A leucine on a loop of the target, a transcriptional regulator from Gammaproteobacteria, stood out from an otherwise largely helical site. It lay against the first and second helices of the starting design, a three-helix minibinder of 70 residues.

Target sequence: MDTKKYDRALQLEILNALMDADPSPLRKAQEDALIAKFSDYKQFVANAIYLERHGLIEKPFVVVSALSGSVDYVFNATACRLTEKGIDFLIGDEGLSSLLNVLVVRLHADTLEALQEVVNSSALPPEKKKGLLDKLKELPADSIKHLTLQLLTQGVLNLPHAVQLIQKALT

Starting binder sequence: SDDDDDEERRLKKVQYRFLMVLAQQAVIYSEENHDTAMAIEILRRIIEAAPDDEELQEEVRRLIRIVANQ

Predicted starting complex, target first:
């Protein structure tokens, strides 16, 4: 089962695009830029209808039926709007969207700093600490994410075991 | 305060930051994979990993409430 059909980050792109334009409809350029972020149009439709069903947006599509029995979802930029609930969702301090916006912007830097502090807290010789710190600093964001997921999936929730896993992963 | 007490306080701060980063990753991972149940299980284990850190436990419980309500 492909679980990537519904994507919270892409759902936030829909909500944020509508918020940026609100109270005006999306312009053609804004619409094209938004839809281009999705892997295909079907993914855009699925996530927009998901938001409509949860009451966060209204009137995202005009439904067109063909004589063949197929159904097309044509994006209704002129009428598609955030609802009051959608606006409140985006501006709520304790809502998931507020949390995700902060995490997406800061997570790589915060994760790198935390892993560096873990290495610095260890009893390793200074030369080994420096080597690990330099290697962590060189890692691209995707590699930092994978290292963190290794810690999570292996259940490594204490400093000594975290140091051991970091050493193993980087040497 | 003694040097040992200062080192213990420092290690608790490092552990707090480490566990909070893991908790935040669990939230993002669950949203990317639409797997709320796995995120909640990971977050519970993080609370259990720091039984003496009430501040961490409270922040992670807040994350659980946010994830569970979405």
């Amino acid at each position: 089962m492909d679980t990537k059909k519904y994507d919270r980050a892409l759902q936030l792109e829909i909500l944020n695009a509508l918020m940026d334009a609100d109270p005006s409809p999306l312009r053609k350029a804004q619409e094209d830029a938004l839809i281009a972020k999705f892997s295909d149009y079907k993914q855009f439709v699925a996530n927009a209808i998901y938001l409509e069903r949860h009451g966060l947006i209204e009137k995202p599509f005009v439904v067109v039926s063909a004589l063949s029995g197929s159904v097309d979802y044509v994006f209704n930029a002129t009428a598609c709007r955030l609802t009051e609930k959608g606006i409140d969702f985006l501006i709520g301090d304790e809502g998931l969207s507020s949390l995700l916006n902060v995490l997406v912007v800061r997570l790589h830097a915060d994760t790198l700093e935390a892993l560096q502090e873990v290495v610095n807290s260890s009893a390793l010789p200074p030369e080994k600490k420096k080597g690990l710190l330099d290697k962590l600093k060189e890692l691209p964001a995707d590699s930092i994410k994978h290292l963190t997921l290794q810690l999570l999936t292996q259940g490594v929730l204490n400093l000594p075991h975290a140091v051991q896993l970091i050493q193993k992963a980087l040497t | 305060s003694d040097d040992d007490d200062d080192e213990e306080r420092r290690l608790k701060k490092v552990q707090y930051r480490f566990l909070m980063v893991l908790a935040q990753q669990a939230v993002i991972y669950s949203e990317e994979n639409h797997d709320t149940a796995m995120a909640i299980e990971i977050l519970r284990r993080i609370i259990e990993a720091a039984p003496d850190d009430e501040e961490l436990q409270e922040e992670v419980r807040r994350l659980i409430r946010i994830v569970a309500n979405q």

All structures and binding effects were computed, and would need testing by experiment. Each trial mutated the working design, the best binder up to that point, and was compared with it.

## Trial 1

F18Y, Y29I and Q70M changed binder residues that met, respectively, a hydrophobic target pocket around Val118, Leu151 and Leu157, target Leu149 and target Leu96. Predicted affinity stayed flat, and the set was dropped. Binder Tyr18 added contact with Leu115 and a hydrogen bond to the Val156 backbone, while binder Val21 lost Ala114. Gains and losses may have cancelled.

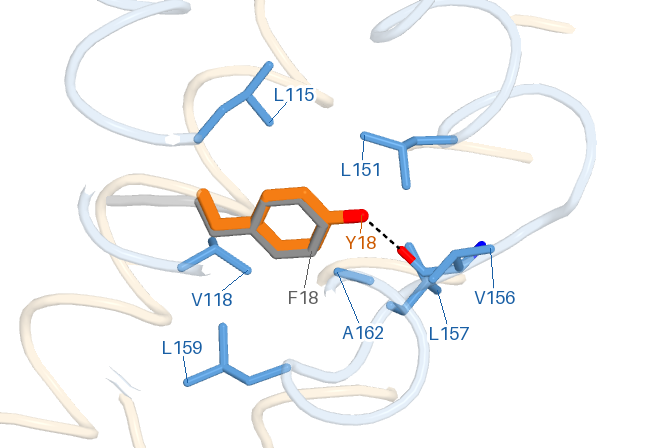
F18Y among target Leu115, Val118, Leu151 and Val156, with the old side chain gray, the new one orange and target residues blue. Each close-up shows one of several predicted models, with close polar atoms joined by dashes; a bond that most other predictions lack is treated as absent in the text.

## Trial 2

F18Y was combined with L22N and Q70W, at binder positions that touched target Leu152 and Leu96. The combination hurt modelled binding severely and was discarded. Binder Asn22 and Trp70 kept those partners, and Tyr18 again formed its hydrogen bond. Placing a polar amide against Leu152 was a plausible cost, though it was not tested alone.

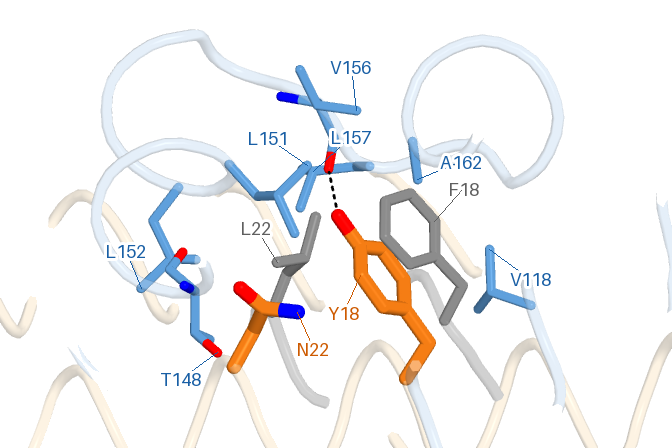
F18Y and L22N near target Val118, Leu151, Leu152 and Val156.

## Trial 3

I66N replaced an isoleucine on the binder's third helix that rested against target Leu96 and Leu99. Binding was expected to fall sharply, so Ile66 stayed. Asn66 found no lasting contact, the binder shifted, and its first helix lost contacts with target Leu103 and Thr148. The isoleucine probably anchored this end of the interface.

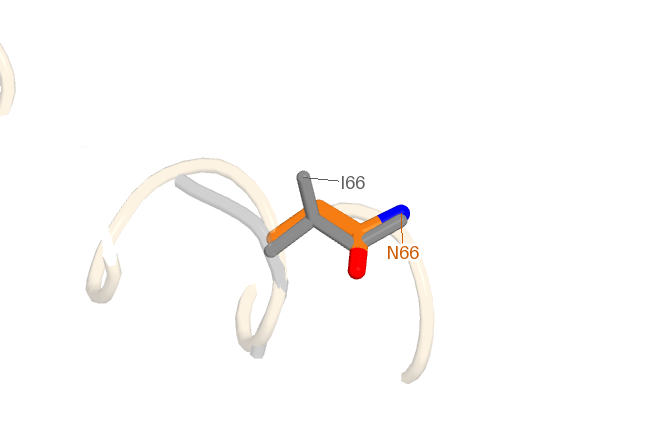
I66N, with the old binder laid onto the new pose.

## Trial 4

F18Y alone added a hydroxyl to the binder ring surrounded by target Val118, Leu151, Leu157, Leu159 and Ala162. Predicted binding improved, and the mutation entered the working design. Tyr18 kept those contacts, reached Leu115 and hydrogen-bonded to the Val156 backbone. The hydroxyl apparently gained a polar partner without sacrificing hydrophobic packing, a benefit that the accompanying mutations had masked earlier.

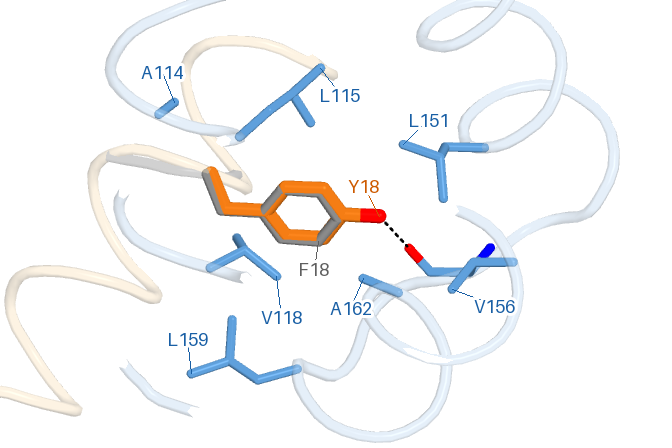
F18Y among target Leu115, Val118, Leu151, Val156 and Leu159.

## Trial 5

I46A shortened a residue on the binder's second helix that only grazed target Leu157. The computed consequence for complex formation was a loss, and Ile46 was retained. Ala46 still grazed Leu157, so the contacts did not explain the result. The larger side chain may have supported the binder's own fold.

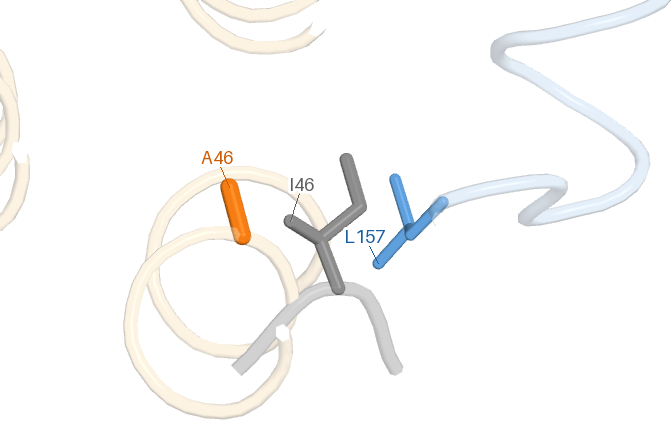
I46A beside target Leu157.

## Trial 6

Q25R, I42S and Q70M came together. Binder Gln25 had touched target Leu107 and Thr148, Ile42 had touched Leu152, and Gln70 had no stable partner in the working design. Predicted affinity went far down, and the set was rejected. The complex could not be modelled with confidence, leaving the new contacts unknown. Losing hydrophobic bulk at position 42 was one possible cause.

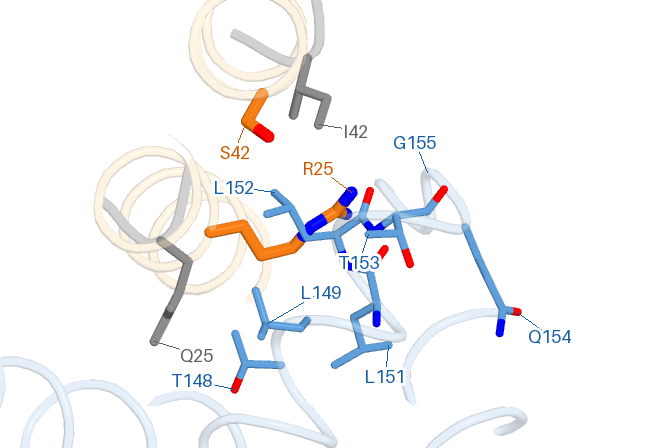
Q25R and I42S laid onto the earlier pose, near target Thr148, Leu149 and Leu152.

## Trial 7

V14N altered a first-helix valine nestled among target Glu117, Val118, Ser121 and Leu159. The mutation greatly hurt predicted binding and was not kept. Binder Asn14 lost Val118 and only brushed the others, while binder Leu11 and Tyr18 lost Ser121 and Leu115, respectively. A polar amide seemed poorly suited to this partly hydrophobic recess.

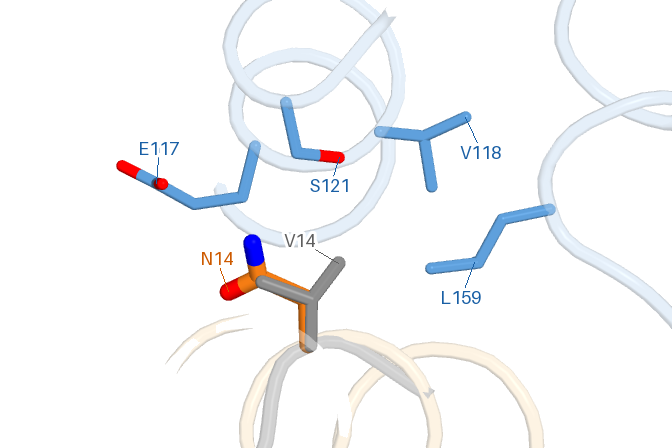
V14N among target Glu117, Val118, Ser121 and Leu159.

## Trial 8

Q24E put a negative charge where the binder's glutamine lay against target Leu107. Binding was expected to hold, and the working design was unchanged. Glu24 touched target Leu103 instead, suggesting that a side chain of similar shape could lean on either leucine with its charged tip in solvent.

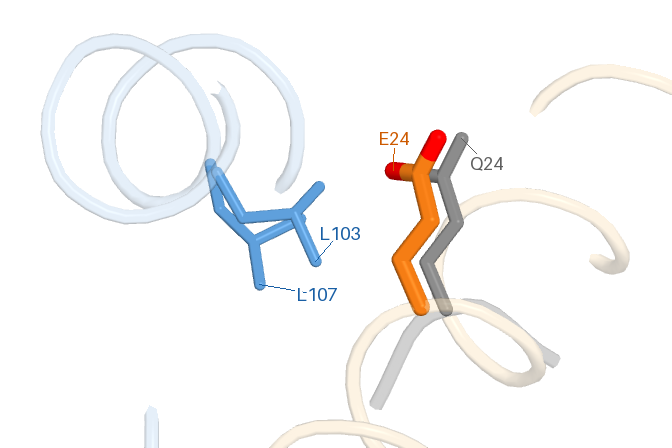
Q24E beside target Leu103 and Leu107.

## Trial 9

L63N replaced a third-helix leucine that had touched target Leu99 at the start but had no persistent contact in the working design. Modelled binding worsened, so Leu63 stayed. Asn63 also lacked a partner, while distant contacts changed: binder Val14 lost Ser121, and Tyr18 lost Leu115. The effect was perhaps indirect, through looser packing of the binder's helices.

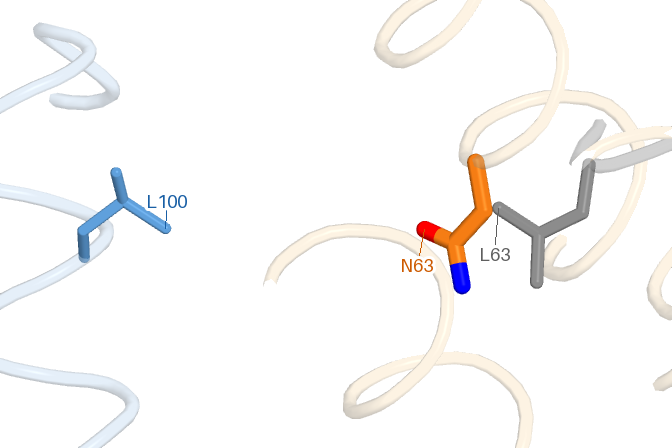
L63N near target Leu100.

## Trial 10

V14A, L19V and A49M changed the binder valine beside target Val118 and Ser121, along with residues resting on target Leu157. The predicted result was a large loss in complex formation, and none was kept. Binder Ala14 only skimmed Glu117 and Leu159, and Val19 drew back from Leu157, although Met49 stayed against it. The shortened side chains probably left gaps, but their effects could not be separated.

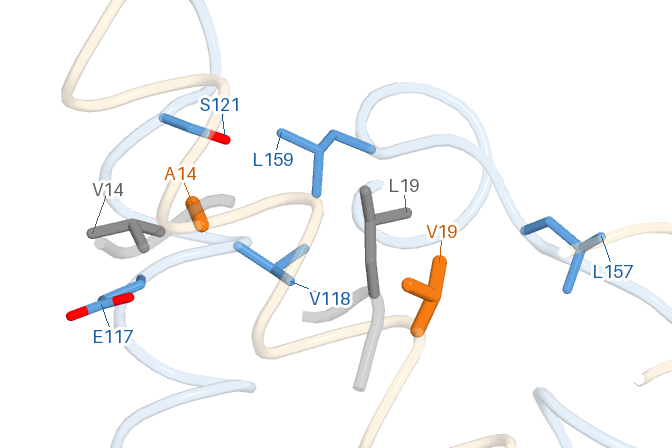
V14A and L19V near target Glu117, Val118, Leu157 and Leu159.

## Trial 11

V14L enlarged the same binder valine between target Glu117, Val118, Ser121 and Leu159. Computed affinity dropped steeply, and valine was retained. Leu14 lost Ser121, and neighbouring binder Tyr18 lost Leu115 and Leu151. Together with the asparagine and alanine variants, this suggested that the recess required valine's size and shape as well as its hydrophobicity.

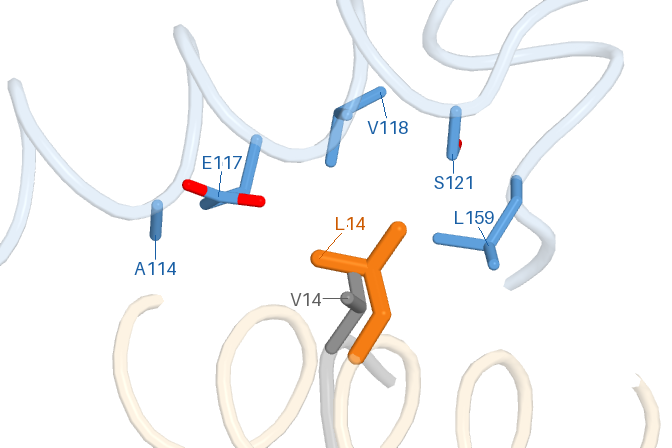
V14L among target Ala114, Glu117, Val118, Ser121 and Leu159.

## Trial 12

Y18D, L19F and R45M replaced the binder's pocket-filling tyrosine, a leucine against target Leu157 and an arginine that grazed Leu157. They badly hurt predicted binding and were discarded. No reliable pose emerged. Exchanging an aromatic ring for a short, charged side chain in a hydrophobic pocket was the likeliest cause, although it was not isolated.

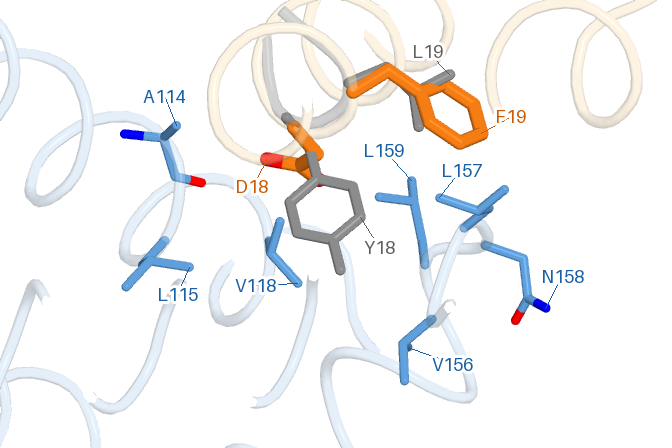
Y18D and L19F laid onto the earlier pose, near target Leu115, Val118, Val156 and Leu157.

## Trial 13

R65F replaced a third-helix arginine with no regular target partner. Binding was predicted to hold level, and the mutation was left out. Binder Phe65 met target Tyr50, Leu51, His54, Leu56 and Phe89, outside the main site, while binder Arg62 approached target Lys85. Repulsion between those positive charges may have offset the added packing.

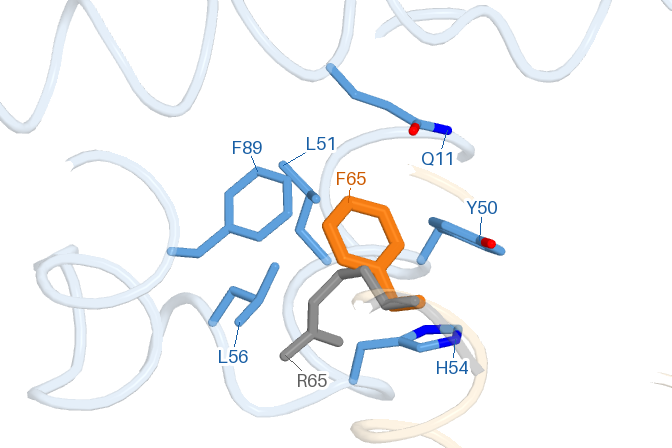
R65F near target Tyr50, Leu51, His54 and Phe89, with the old binder laid onto the new pose.

## Trial 14

Q25R, I28V and E31Y lay along the binder's first helix. Gln25 had touched target Leu107 and Thr148, Ile28 had brushed Leu100 and Leu107, and Glu31 had no stable contact. Predicted binding improved, and all three joined the working design.

Arg25 kept the glutamine's partners and added target Lys145, Leu149 and Leu152. Binder Val28 settled on Leu103 and Tyr31 on Leu100, although Leu11 lost Ser121. Arginine's long aliphatic stem and the aromatic ring plausibly covered more of this leucine-rich surface, but no single mutation could be credited.

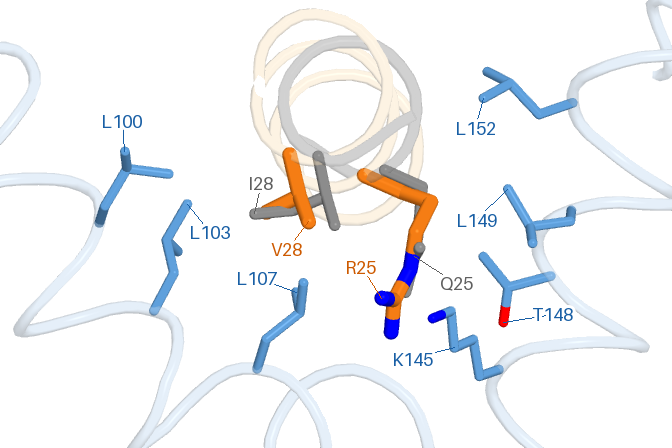
Q25R and I28V near target Leu103, Leu107, Lys145, Leu149 and Leu152.

## Trial 15

D5T changed an aspartate near the binder's amino terminus that made no sustained target contact. It made essentially no difference to computed complex formation and was not adopted. Thr5 was equally unengaged, consistent with a position outside the interface.

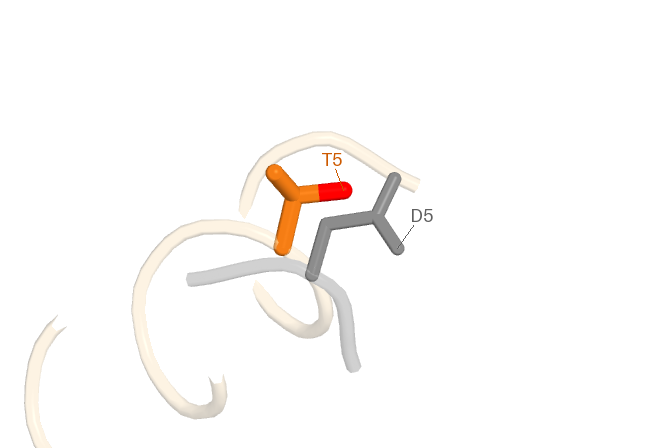
D5T, with the old binder laid onto the new pose.

## Trial 16

Y31R, I42V and Q70W changed binder residues lying against target Leu100, Leu152 and Leu96, respectively. Predicted affinity was about level, and the working design stood. Each replacement kept its partner, while binder Val27 gained Leu103 and Ile66 lost Leu96. These positions seemed to tolerate substitutions that preserved some nonpolar surface.

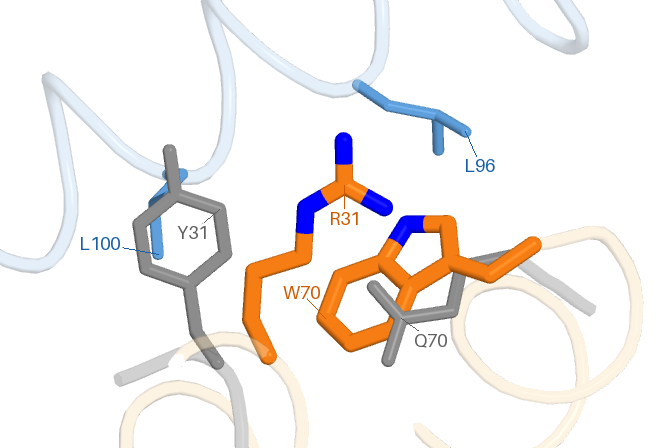
Y31R and Q70W beside target Leu100 and Leu96.

## The final design

The best design came from trial 14 and carried F18Y, Q25R, I28V and E31Y. It was predicted to bind far better than the starting design, with a confidently modelled interface.

Final binder sequence: SDDDDDEERRLKKVQYRYLMVLAQRAVVYSYENHDTAMAIEILRRIIEAAPDDEELQEEVRRLIRIVANQ

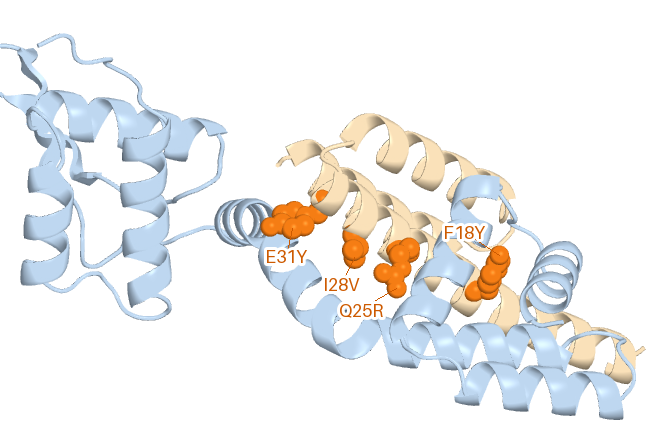
The final complex, with the target pale blue, the binder pale orange and side chains that differ from the start as orange spheres.

The predictions favored an interface carried by the binder's first helix. Position 18 called for tyrosine, which filled the hydrophobic pocket and bonded to the backbone of target Val156, and position 14 for a compact valine beside target Val118. Binder Arg25, Val28 and Tyr31 were favored as a group across the target's leucines, though position 31 appeared adaptable.

Hydrophobic support was also preferred, with binder Leu22 and Ile42 against target Leu152, Leu19 and Ile46 near target Leu157, and Ile66 by target Leu96. The changes to avoid were resizing Val14, trimming Ile46, and putting small polar or charged residues at hydrophobic positions, even at Leu63, which had no lasting target contact. Extra contacts outside the main site brought no predicted advantage.